User: How can a nanobody grip a surface where greasy and aromatic side chains lie among acidic ones? That is the problem posed by this site on a DUF5071 domain-containing protein from Paenibacillus.

Target: MSLEFNTLIPKDKFDFERVNELKKLDAEMIKPIIPQLFEWIQDINWPIAREIAQILIKCNEETLPHIREILLGDDYDWKYFCLAFVVEALPKEIKKELRTDLERLAFNPSQDEVLFEIDDEARNILNRIG

Starting nanobody: QVQLQESGGGLVQAGGSLRLSCAASGHTDSIKGMGWFRQAPGKEREFVGAIRLKRGITSYADSVKDRFTISRDNAKNTVYLEMNNLKPEDTAVYYCAAALFPTLRKFNADDADYWGQGTQVTVSS

Predicted starting complex, target first:
Amino acid sequence: MSLEFNTLIPKDKFDFERVNELKKLDAEMIKPIIPQLFEWIQDINWPIAREIAQILIKCNEETLPHIREILLGDDYDWKYFCLAFVVEALPKEIKKELRTDLERLAFNPSQDEVLFEIDDEARNILNRIG
Amino acid sequence: QVQLQESGGGLVQAGGSLRLSCAASGHTDSIKGMGWFRQAPGKEREFVGAIRLKRGITSYADSVKDRFTISRDNAKNTVYLEMNNLKPEDTAVYYCAAALFPTLRKFNADDADYWGQGTQVTVSS
């Protein structure tokens, strides 16, 4: 077990030092902490959140299991930010792996998913996949 | 850049009503929420209420919930705060705020991306 992975996780919403260290790393080095990094985009207004989203985008298909878990949950701000700041920016071929998840959100949303505009964002992403 | 301009403040007797307006101008297409905060002298700015612009979902602080109403006119890029049954403790400078990415049905002052200059509301006893 390597303690280096735990020291790479931001300590608080202002930990730009950790974010700058993460930017230097290849996606393979980041893979073990991807779930912890997704926690930092629960509120995109947190100071480090958008830079964390940019780091996650570089991880391509390794993000998919964690994205699916978020989209199945009931944290609707997190679902919206995951779609808007990570999924929308993933390569088209990676986005296509989420087509079924996006179609459910777009065309069979829950009441809360409609209220939080998650259906609209899913439709926007689907339109860009083709 | 977005500019917010409040209007409609003034002096009103307790039990009275007042309507504030906040007009947004500039690059407004990305604004998803607007809201109202207030600050009494010597106190911290506090949340009053907010509206998510696309579907009109509103939220309010408990202290004003049954007395204040927020509405919007998206064609005019304007939100309104209708204040009824005003009390002396409602006396404050009222600020309009706008957010690109509001969280939940209530947003904190830290979530706001743009602020108006404020309008004074004074409720006399």

Reply: It has to cover nonpolar patches without stranding charges away from water. Every structure and binding effect here is calculated, not measured. Numbering is sequential along each chain, not an antibody scheme.

User: What does the nanobody change Ile57Met/Phe101Ser do?

Reply: Predicted binding is reduced, and the mutant has no reliable placement. In the start, CDR2's Ile57 touches target Leu115, while CDR3's Phe101 lies against target Ile44, Arg50 and Phe85. Serine probably leaves that patch uncovered, though methionine may contribute.

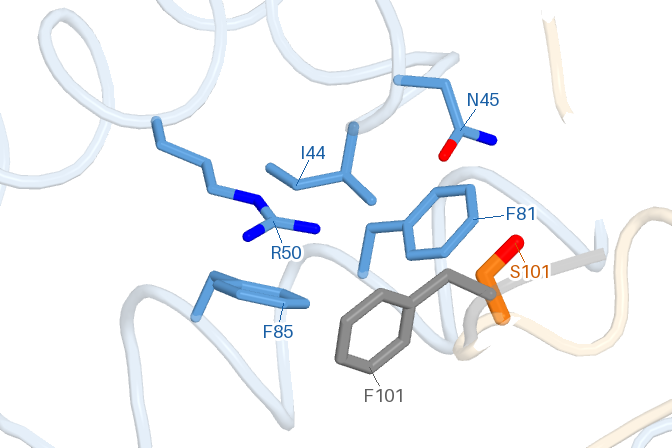
Phe101Ser near target Ile44, Arg50 and Phe85, with the old side chain gray, the new orange and the target blue. Each close-up shows one of several predicted models, with close polar atoms joined by dashes; some don't hold up in repeat predictions, and the text doesn't count them.

User: And Arg55Lys/Phe101Ile?

Reply: The calculation disfavors it, leaving its position uncertain. CDR2's Arg55 bridges to target Asp119 and Asp120 and hydrogen-bonds to Val114's backbone. Lysine keeps the charge with fewer donors, and isoleucine lacks the flat ring. Either could matter.

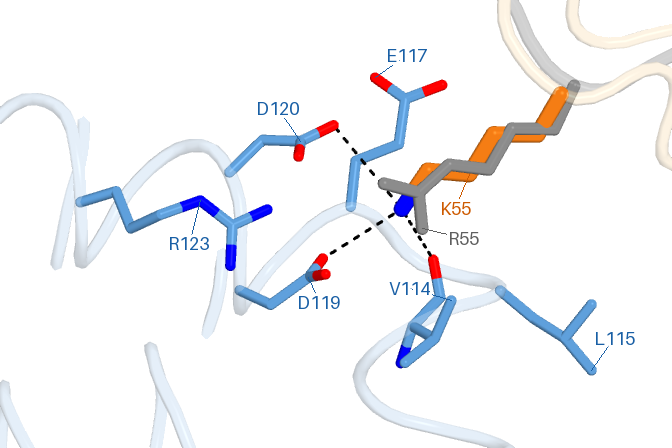
Arg55Lys near target Val114, Asp119 and Asp120.

User: What about Phe101Pro/Pro102Asp?

Reply: This is expected to hurt, and no dependable pose emerges. Proline removes the ring and may disturb the backbone hydrogen bond to target Asn45. Pro102 only grazes target Phe81, and aspartate brings charge toward an acidic site.

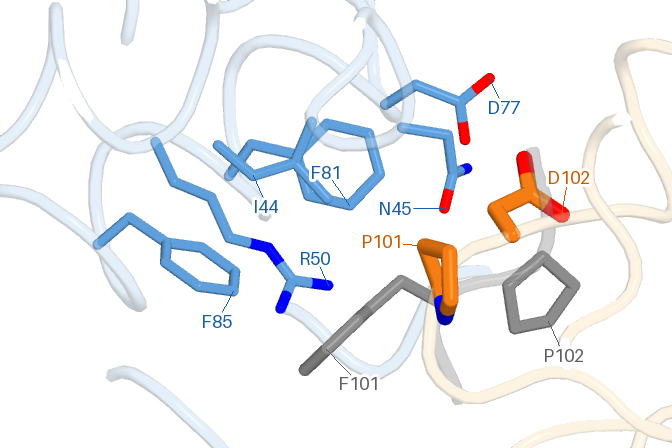
Phe101Pro/Pro102Asp near target Asn45, Asp77 and Phe81.

User: Arg55His/Leu104Asn?

Reply: The modelled interface improves greatly, making this the best design so far. His55 gives up arginine's salt bridges but escapes nearby target Arg123, keeps the Val114 bond and rests against Val114 and Leu115. CDR3's Asn104 keeps the backbone bond to target Asp77 without leucine's Phe116 contact. The binder's Arg52 now reaches both those residues, and its Lys32 pairs with target Glu117. The gain may come from this wider rearrangement.

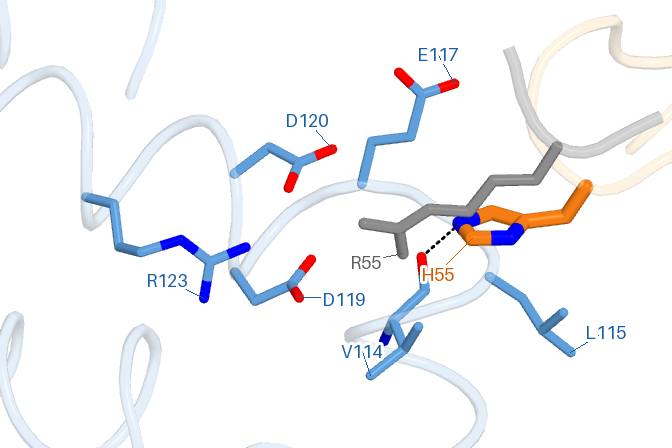
Arg55His near target Val114, Leu115 and Arg123.

User: From there, Arg52Thr/His55Ile?

Reply: Predicted binding falls sharply, with no trustworthy pose. Threonine cannot replace CDR2 Arg52's salt bridge to target Asp77, and branched isoleucine may fit poorly where histidine meets target Val114.

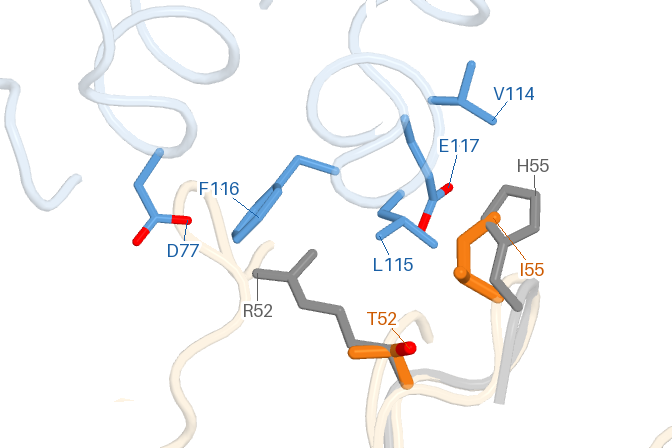
Arg52Thr/His55Ile near target Asp77, Val114 and Phe116.

User: How does Asn104Pro/Arg105Ser fare?

Reply: It is computed to be unfavorable, despite new contacts. Pro104 touches target Asp77, Tyr80, Phe81 and Phe116 but loses the backbone bond. Ser105 hydrogen-bonds to Asp77, where arginine had no steady partner. However, the binder's Arg52 abandons Asp77 and Phe116 for Glu117, and its Phe101 leaves target Ile44, plausibly outweighing the gains.

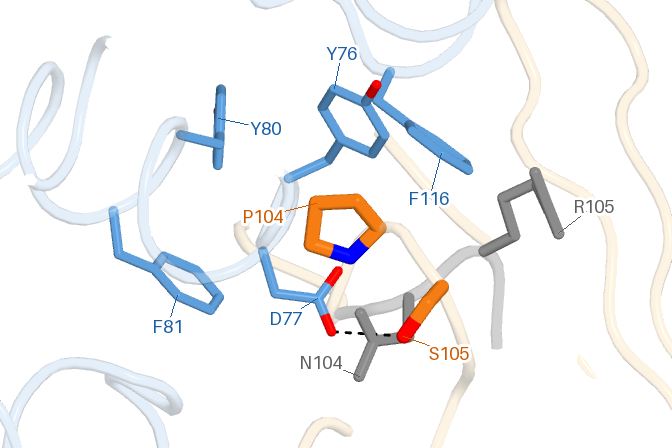
Asn104Pro/Arg105Ser near target Asp77, Tyr80 and Phe116.

User: Gly33Ala/Thr103Pro?

Reply: The calculation strongly disfavors it and cannot place it reliably. CDR1's Gly33 has no steady target contact, while CDR3's Thr103 sits against target Asp77 and Phe81. Either a new methyl or a rigid proline could distort the loops.

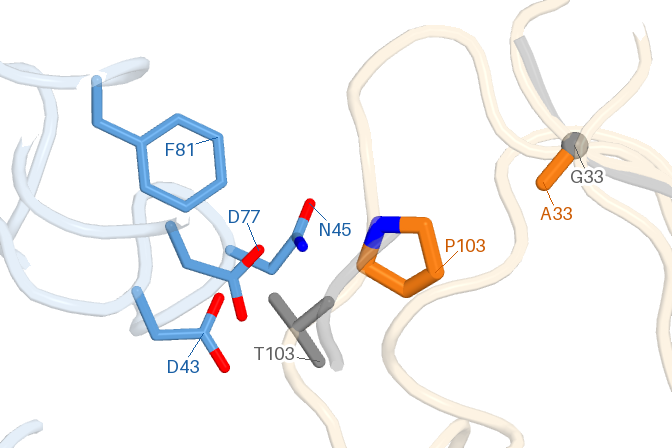
Gly33Ala/Thr103Pro near target Asp43, Asp77 and Phe81.

User: And Phe101Ile/Arg105Phe?

Reply: The modelled interface deteriorates badly, and the pose becomes uncertain. The ring against target Ile44, Arg50, Phe81 and Phe85 is removed again. Arg105 has no steady contact to lose, though its charge may suit the acidic surroundings.

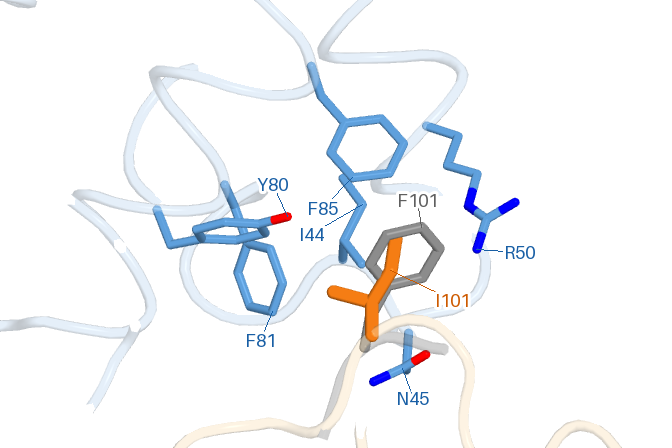
Phe101Ile near target Ile44, Phe81 and Phe85.

User: What happens with Ile57Leu/Phe101Tyr?

Reply: Predicted binding is improved, and both changes enter the best design so far. Leu57 touches target Phe116 as well as Leu115. Tyr101 preserves phenylalanine's contacts, including the backbone bond to target Asn45. Leucine's added contact could explain the gain, but neither change is tested alone.

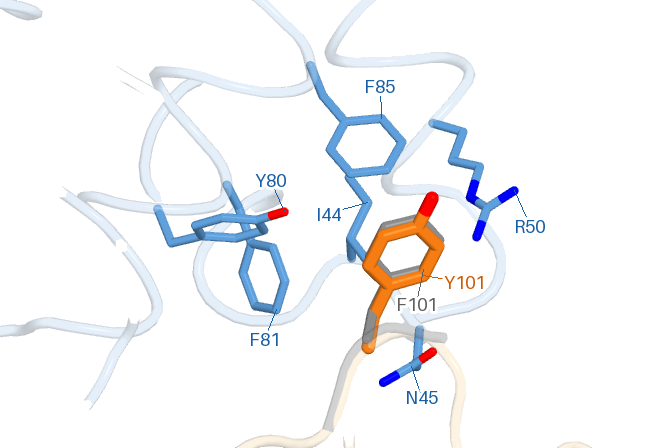
Phe101Tyr near target Ile44, Arg50 and Phe85.

User: His55Met/Asp111Tyr?

Reply: This is expected to help, and becomes the best design so far. Met55 stays against target Val114 and Leu115 without histidine's hydrogen bond. CDR3's Tyr111 has no steady contact, giving up aspartate's touch on target Asn45, but it removes a negative charge near target Asp43, which may relieve repulsion. The binder's Thr103 now hydrogen-bonds to target Asp77, and its Arg105 meets target Trp46.

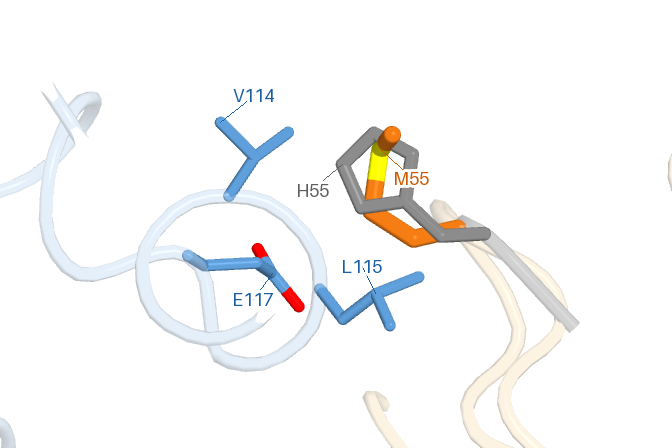
His55Met near target Val114, Leu115 and Glu117.

User: Next, Arg52Leu/Asp110Ser?

Reply: It is computed to be very unfavorable, with no settled pose. Two salt bridges become impossible: Arg52 to target Asp77, and CDR3's Asp110 to target Lys13. Leucine might still touch target Phe116, but cannot balance a charge.

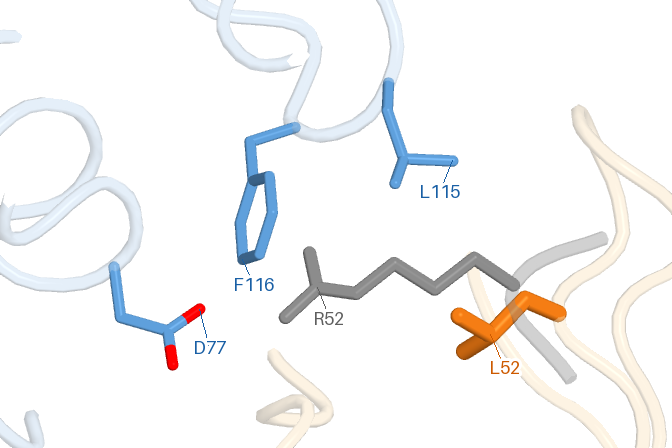
Arg52Leu near target Asp77, Leu115 and Phe116.

User: Thr103Ile/Asn104Asp?

Reply: Predicted binding is greatly reduced, and the placement is unreliable. Isoleucine lacks the hydroxyl that suits Thr103 to hydrogen bonding with target Asp77. Aspartate puts a negative charge beside that same carboxylate, so repulsion is likely.

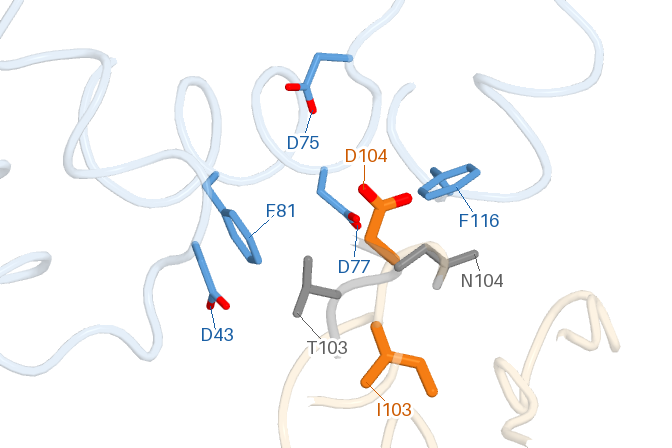
Thr103Ile/Asn104Asp near target Asp43, Asp77 and Phe81.

User: What about Arg52Leu/Asn104Leu?

Reply: The modelled interface deteriorates markedly, leaving no credible pose. Both original residues engage target Asp77 and Phe116. Leu104 makes such contacts in the starting design, so losing Arg52's charge is the likelier cause.

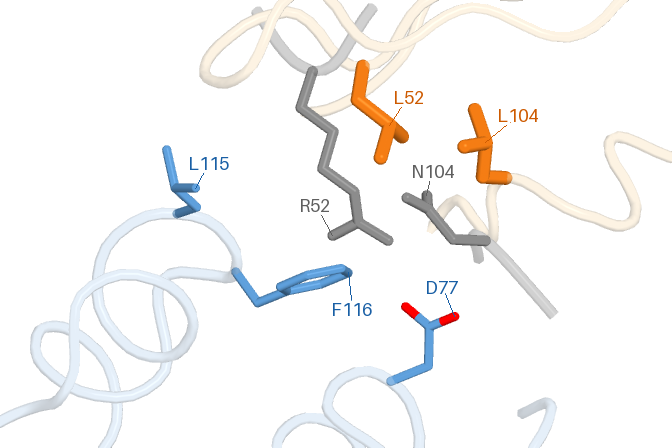
Arg52Leu/Asn104Leu near target Asp77 and Phe116.

User: And Lys54His/Arg105Tyr?

Reply: This is expected to hurt considerably, and the model cannot settle on a placement. CDR2's Lys54 bridges to target Asp120 and lies along Glu117. In the best design so far, Arg105 pairs with target Asp75, touches Trp46 and hydrogen-bonds to Gln42's backbone. Two largely neutral rings probably cannot replace these cations.

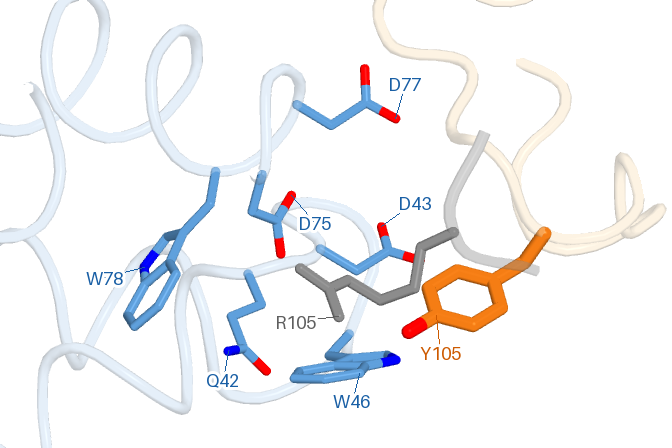
Arg105Tyr near target Gln42, Trp46 and Asp75.

User: Thr103Ile/Arg105His?

Reply: The calculation heavily disfavors it, and the nanobody shifts. Ile103 merely brushes target Asn45 and Asp77. His105 keeps the backbone bond to Asp77 and touches target Phe116, but loses Gln42, Trp46 and Asp75. The binder also loses its Lys32 salt bridge and the backbone bonds of Tyr101 and Asn104, which a few new contacts apparently cannot offset.

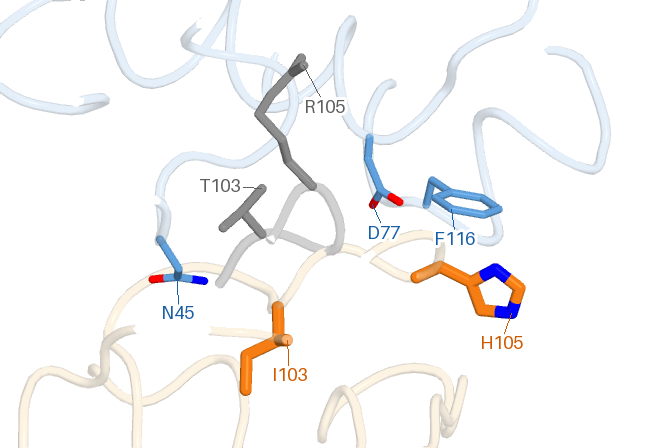
Thr103Ile/Arg105His near target Asn45, Asp77 and Phe116.

User: Which design comes out best overall?

Reply: The one carrying Arg55Met/Ile57Leu/Phe101Tyr/Leu104Asn/Asp111Tyr. Its predicted binding is far better than the start's, and its interface is modelled with confidence.

Final nanobody: QVQLQESGGGLVQAGGSLRLSCAASGHTDSIKGMGWFRQAPGKEREFVGAIRLKMGLTSYADSVKDRFTISRDNAKNTVYLEMNNLKPEDTAVYYCAAALYPTNRKFNADYADYWGQGTQVTVSS

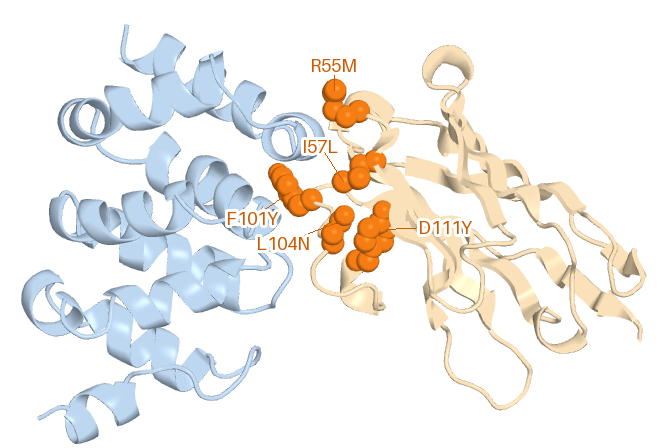
The final complex, with the target pale blue, the binder pale orange and changed side chains as orange spheres.

User: So what does this target want from a binder?

Reply: Changes come in pairs, so single-position preferences are inferences. The predictions favor an aromatic ring at binder position 101, over target Ile44, Arg50 and Phe85, and nonpolar Met55 and Leu57 along target Val114, Leu115 and Phe116.

They also favor matched polar partners. Target Asp77 is the hub, taking a salt bridge from the binder's Arg52 and hydrogen bonds from Thr103 and the backbone at 104 and 105. Around it, the binder's Lys32, Lys54, Arg105 and Asp110 pair with target Glu117, Asp120, Asp75 and Lys13, respectively.

The calculations argue against losing the ring at 101, neutralizing Arg52 or Arg105, replacing Thr103 with isoleucine, adding prolines to this stretch of CDR3, or placing acidic side chains near target Asp43 and Asp77.